Interviewer: The target is a hypervirulence associated TUDOR domain-containing protein from Alphaproteobacteria, possibly just one domain, and the site lies mostly on its strands.

Its sequence is: MTTPYETGTRVEWDWGRGTAQGFITETFTQPVARTLKGAHVKRNASDDNPAYLIRHDSGSDVLKSHSELREA

The starting antibody Fv is: VH: QVQLVQSGAEVKKPGASVKVSCKASGYTFTYSFINWMRQAPGQGLEWMGWIFVKVAVTKYADKFQGRVTFTLDTSISTAYMELSRLRSDDTAVYYCARNLVGGGNQFDYWGQGTLVTVSS VL: DVVMTQSPLSLPVTLGQPASISCRSSQSLVDEDGVNYLHWYLQKPGQSPQLLIYKVSDRFSGVPDRFSGSGSGTDFTLKISRVEAEDVGVYYCMQSVQLPYTFGQGTKLEIK

Designer: Every structure here is modelled, and every effect on binding is computed from those models, not measured. Numbering is sequential along each chain, and residues without a heavy-chain or light-chain label are the target's. The parent is the best design so far.

Interviewer: The first trial is light-chain Y37D, replacing a tyrosine that rests against target Lys37 and Ser60. What happens?

Designer: Predicted affinity rises, making this the parent. The aspartate only grazes Ser60, but the binder shifts, bringing heavy-chain Trp50 against Arg55. Negative charge may suit this basic neighborhood.

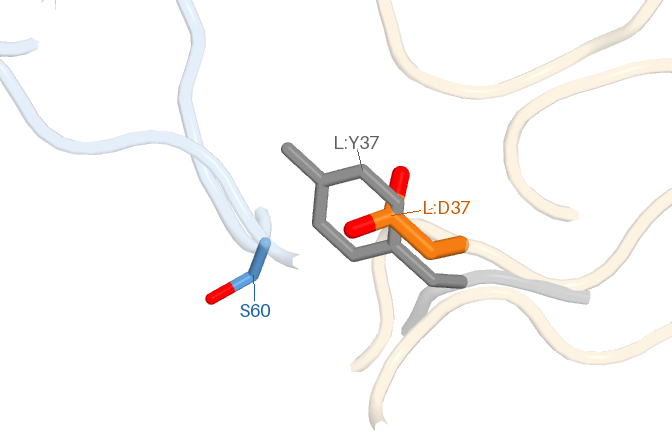
Light-chain Y37D near Ser60, old binder overlaid on the new pose, with the old side chain gray, the new orange and target residues blue. Throughout, dashed lines are the polar contacts of just the one model drawn; the description keeps to bonds found in a majority of the models.

Interviewer: And light-chain D37S/Y101W? The aspartate grazes Ser60, while the tyrosine hydrogen-bonds to Arg55 and the Gly59 backbone.

Designer: The pair is expected to hurt. Serine makes no lasting contact, and tryptophan meets Gly59 without those hydrogen bonds. Either replacement could be responsible.

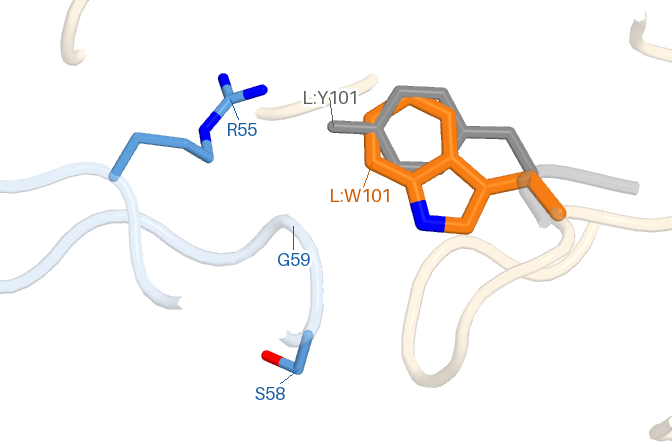
Light-chain Y101W with target Arg55, Ser58 and Gly59.

Interviewer: What about heavy-chain G102S, where glycine brushes Arg34 and Leu53?

Designer: It is favored by the calculation and carried forward. Serine only skims Glu26 and Leu53, so the benefit may be indirect: light-chain Asp33 gains contact with Arg34 and a hydrogen bond to the Leu63 backbone.

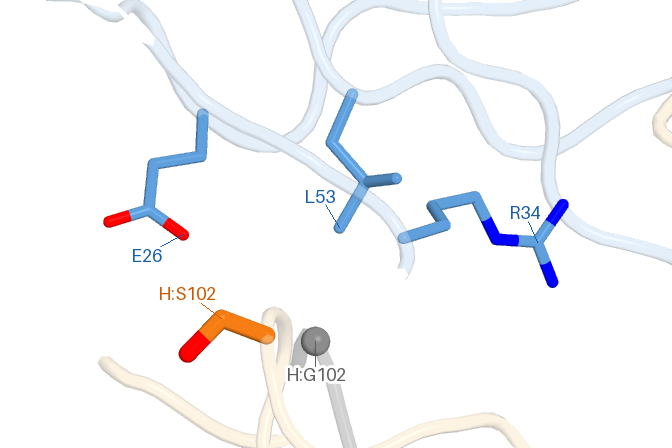
Heavy-chain G102S with target Glu26, Arg34 and Leu53.

Interviewer: Heavy-chain F33S/V57W changes a phenylalanine against Phe23, Thr25 and Arg55, and a valine against Phe23. How does it fare?

Designer: Predicted affinity falls sharply. No reliable pose emerges, so lost aromatic packing and crowding by tryptophan are only guesses.

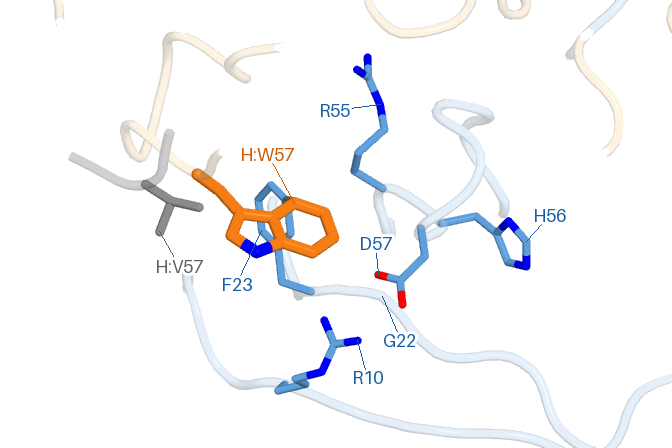
Heavy-chain V57W with target residues including Phe23 and Arg55.

Interviewer: Take heavy-chain F52Y with light-chain D33E. The phenylalanine covers Thr7, Phe23 and Thr25; the aspartate salt-bridges Arg34 and contacts Val41, Val62 and Leu63.

Designer: That gives a poorer predicted binder. Tyrosine adds a hydrogen bond to the Ile24 backbone, but glutamate loses Arg34 and Val41. The losses may outweigh the gain, though neither replacement is isolated.

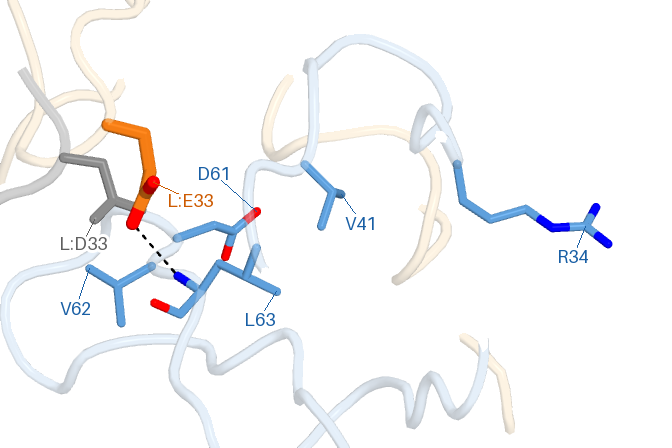
Light-chain D33E with target Arg34, Val41, Val62 and Leu63.

Interviewer: And heavy-chain S102V with light-chain E32V? The serine skims Glu26 and Leu53. The glutamate lies against Trp13, Trp15 and Val62, hydrogen-bonding to Trp13 and pairing with Lys64.

Designer: They are predicted to destabilize the complex greatly. The heavy-chain valine settles against Glu26 and Leu53, but the light-chain valine disengages, the pose moves and salt bridges to Arg34 disappear. Losing the glutamate is a plausible but unisolated cause.

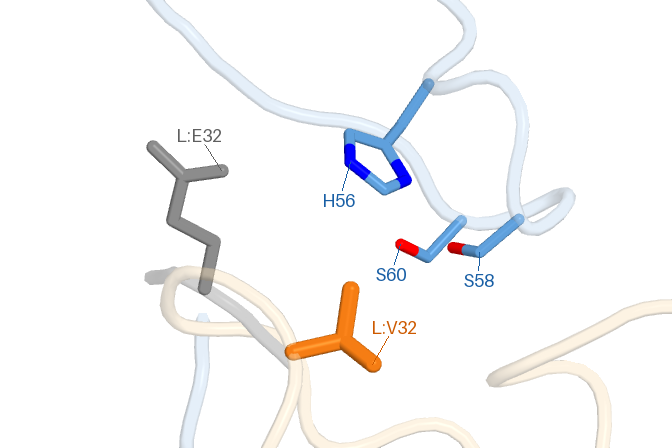
Light-chain E32V near target His56, Ser58 and Ser60, old binder overlaid on the new pose.

Interviewer: What does light-chain D37Q do? The aspartate now sits at the fringe of Arg34 and Ser60.

Designer: Predicted affinity falls. Glutamine just reaches Arg34, and light-chain Asp33 stops packing there. A short, acidic side chain seems preferable beside that arginine.

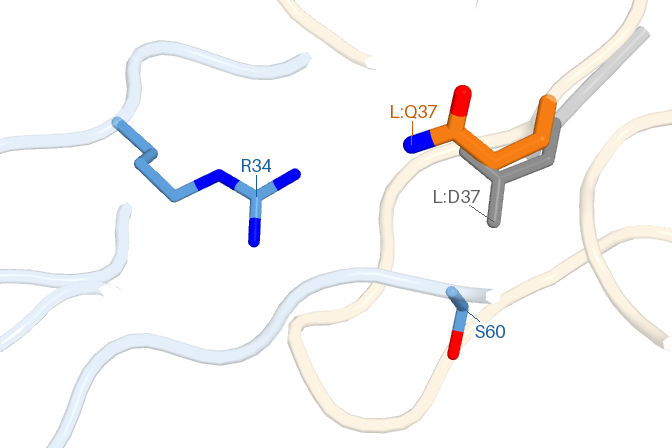
Light-chain D37Q with target Arg34 and Ser60.

Interviewer: Consider heavy-chain V57I with light-chain V97A. The first valine contacts Phe23; the second brushes Ser58, Gly59 and Ser60.

Designer: This is a better predicted binder and becomes the parent. Isoleucine reaches Gly8 as well as Phe23, while alanine stays peripheral. Fuller hydrophobic packing may contribute, but the credit belongs to the pair.

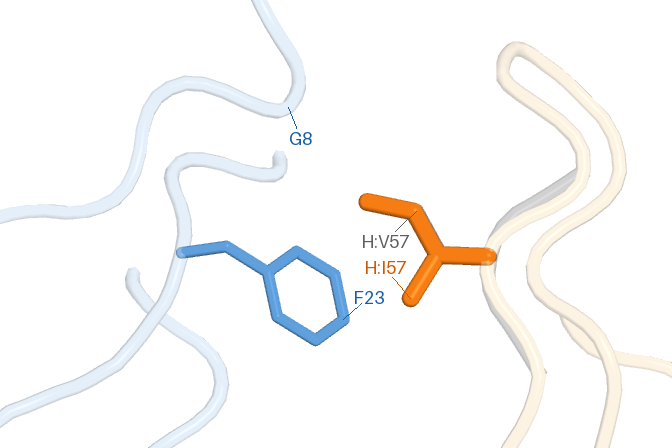
Heavy-chain V57I with target Gly8 and Phe23.

Interviewer: And light-chain E32L alone, replacing the glutamate that engages Trp13, Trp15, Val62 and Lys64?

Designer: It is disfavored by the calculation. Leucine keeps only a faint contact with Trp15. Even beside tryptophans, hydrophobic bulk apparently cannot replace a carboxylate's hydrogen bond and salt bridge.

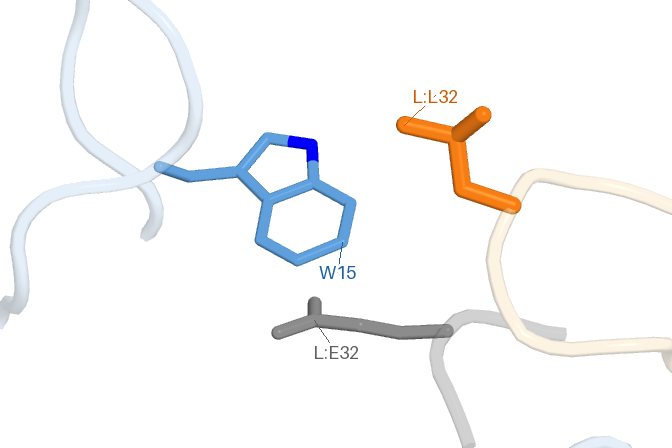
Light-chain E32L near target Trp15, old binder overlaid on the new pose.

Interviewer: Light-chain Y101P replaces the tyrosine bonded to Arg55 and Gly59. What follows?

Designer: Predicted affinity falls steeply. Proline holds no steady contact, and heavy-chain Trp50 loses Arg55. The tyrosine probably helps organize this region, and proline may also distort its loop.

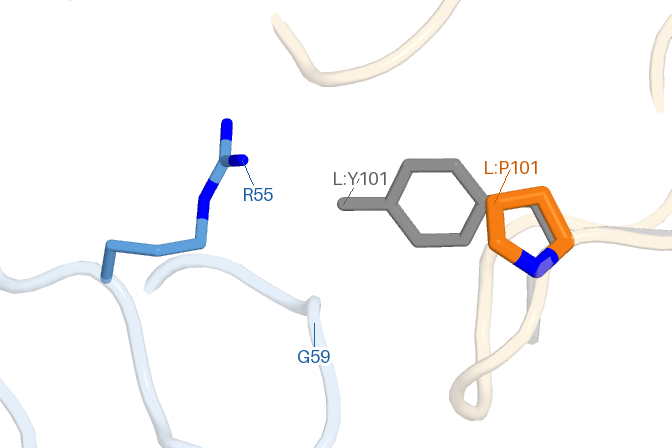
Light-chain Y101P with target Arg55 and Gly59.

Interviewer: What of heavy-chain F52A, at the ring covering Thr7, Phe23 and Thr25?

Designer: It is a far poorer predicted binder, with no dependable pose. A methyl group presumably cannot span the surface the ring covers.

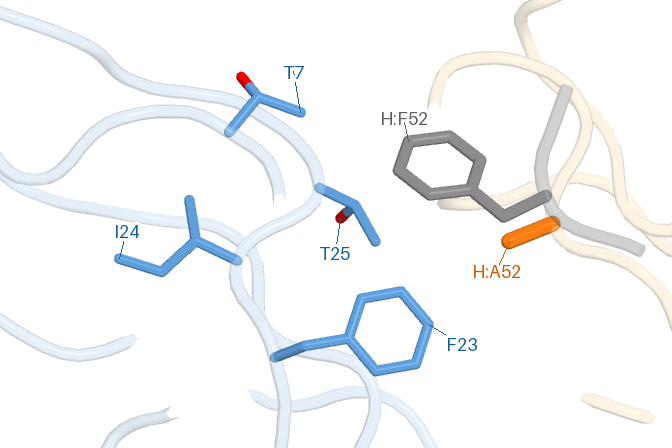
Heavy-chain F52A with target Thr7, Phe23, Ile24 and Thr25.

Interviewer: And heavy-chain W50Q, where tryptophan leans on Phe23 and Arg55?

Designer: The calculation strongly disfavors it. Glutamine hydrogen-bonds to Arg55 but gives up Phe23, suggesting that a broad aromatic face matters more here than a polar bond.

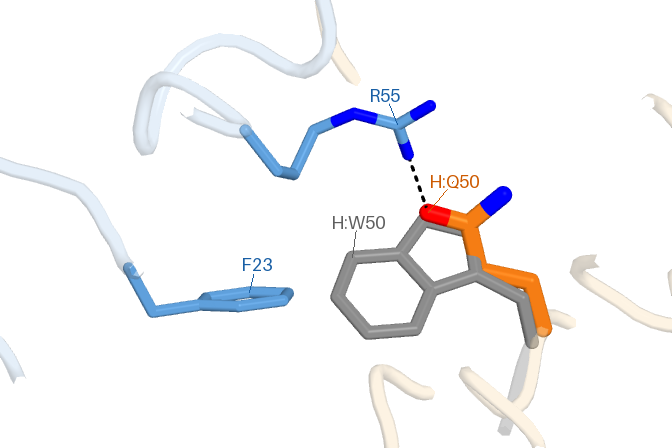
Heavy-chain W50Q with target Phe23 and Arg55.

Interviewer: Heavy-chain F33Y adds a hydroxyl to the ring against Phe23, Thr25 and Arg55. With what effect?

Designer: It is expected to hurt badly. Tyrosine retains only Arg55, and light-chain Glu32 loses Trp13 and Val62. There may be no room for the hydroxyl without displacing the ring.

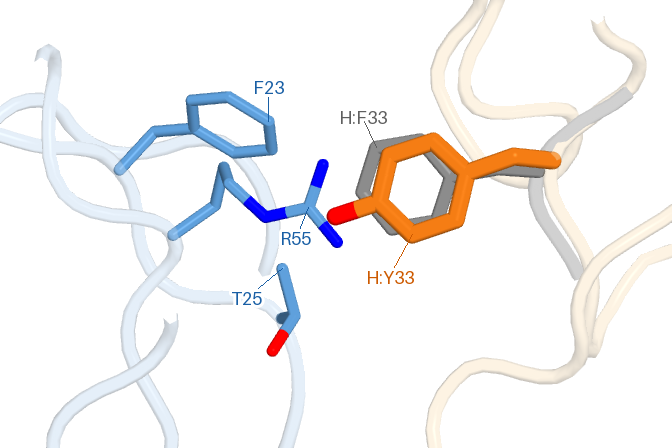
Heavy-chain F33Y with target Phe23, Thr25 and Arg55.

Interviewer: How about heavy-chain G104N, at a glycine just within reach of Asp61?

Designer: It is predicted to destabilize the complex. Asparagine adds glancing contacts with Thr35, Leu36 and Lys37, while light-chain Asp33 loses its Arg34 salt bridge. The added bulk may unsettle the light-chain loop.

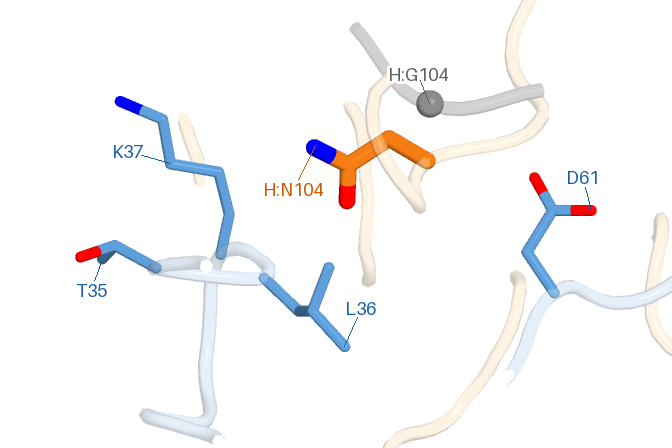
Heavy-chain G104N with target Thr35, Leu36, Lys37 and Asp61.

Interviewer: And light-chain G34V, where glycine lightly touches Ala39?

Designer: Predicted affinity falls a long way. Valine meets Lys37, but light-chain Glu32 loses Trp13 and Val62. Glycine probably permits a backbone shape that positions its acidic neighbors.

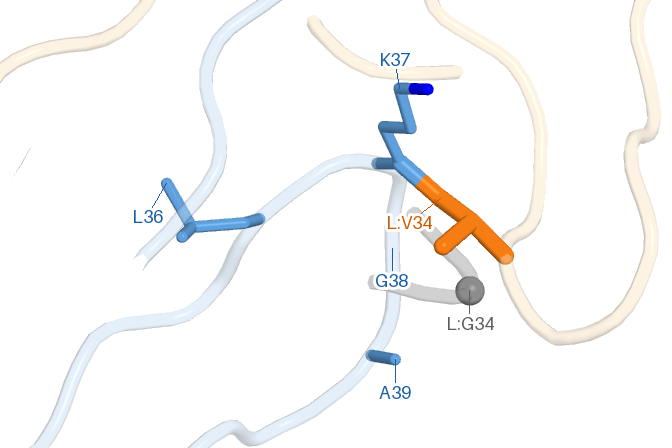
Light-chain G34V with target Leu36, Lys37, Gly38 and Ala39.

Interviewer: Heavy-chain N105T replaces an asparagine hydrogen-bonded to the Gly59 backbone. What is the result?

Designer: Predicted affinity is about level, and the parent stays. Threonine rests on Ser60 instead, while heavy-chain Asn99 bonds to Arg55, perhaps an even trade.

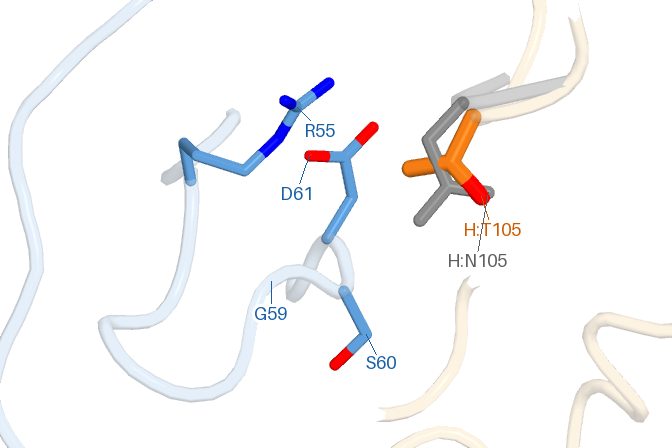
Heavy-chain N105T with target Arg55, Gly59, Ser60 and Asp61.

Interviewer: What about heavy-chain N99E with light-chain E32P? In the parent, the asparagine grazes Arg55, and the glutamate engages Trp13, Trp15, Val62 and Lys64.

Designer: The combination is disfavored by the calculation. The new glutamate salt-bridges Arg55 but approaches the like-charged Asp61, and proline makes no stable contact. Repulsion, lost light-chain contacts or both could explain it.

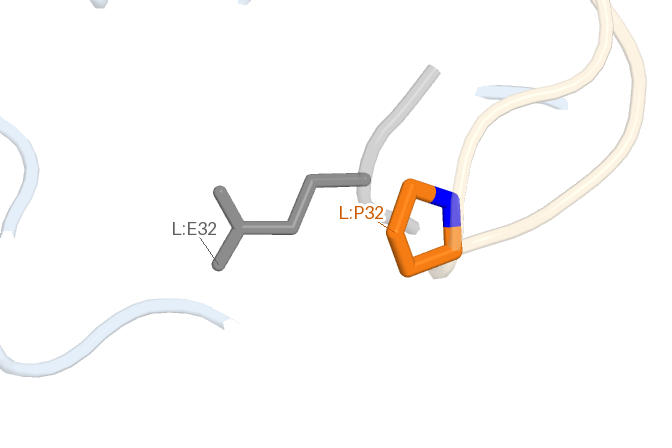
Light-chain E32P, with no target residue close enough to draw.

Interviewer: And light-chain S57D, at a serine brushing Lys37?

Designer: Predicted affinity hardly moves, so it is not kept. Aspartate forms no lasting contact, and light-chain Asp33 loses its Arg34 salt bridge. The contacts do not clearly explain the tie.

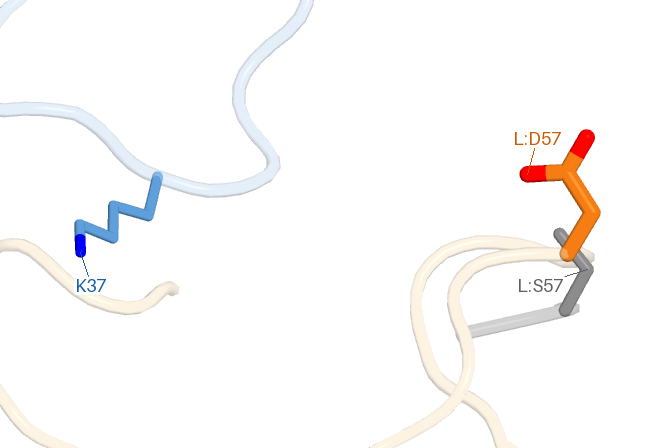
Light-chain S57D with target Lys37.

Interviewer: Which design comes out best overall?

Designer: The one carrying heavy-chain V57I/G102S and light-chain Y37D/V97A. It is a far better predicted binder than the start, with a confidently modelled interface.

Its sequence is: VH: QVQLVQSGAEVKKPGASVKVSCKASGYTFTYSFINWMRQAPGQGLEWMGWIFVKVAITKYADKFQGRVTFTLDTSISTAYMELSRLRSDDTAVYYCARNLVSGGNQFDYWGQGTLVTVSS VL: DVVMTQSPLSLPVTLGQPASISCRSSQSLVDEDGVNDLHWYLQKPGQSPQLLIYKVSDRFSGVPDRFSGSGSGTDFTLKISRVEAEDVGVYYCMQSAQLPYTFGQGTKLEIK

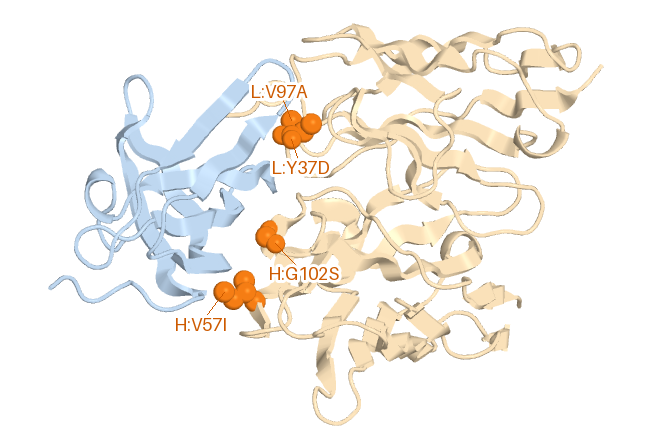
The final complex, target pale blue and binder pale orange, with side chains that differ from the start as orange spheres.

Interviewer: What does this target want from a binder?

Designer: The predictions favor an aromatic cluster of heavy-chain Phe33, Trp50 and Phe52 over target Phe23, Thr25 and Arg55, with aliphatic heavy-chain Ile57 alongside and light-chain Tyr101 hydrogen-bonding to Arg55 and Gly59. They also favor an acidic loop: light-chain Glu32 facing Trp13 and Lys64, light-chain Asp33 pairing with Arg34, and light-chain Asp37 nearby. Small, polar serine suits heavy-chain position 102.

They disfavor shrinking the cluster's rings, adding a hydroxyl to heavy-chain Phe33, removing the charge at light-chain positions 32 or 37, and enlarging light-chain Gly34 or heavy-chain Gly104. In these models, a new local contact seldom pays when it disturbs the aromatic cluster or the acidic loop.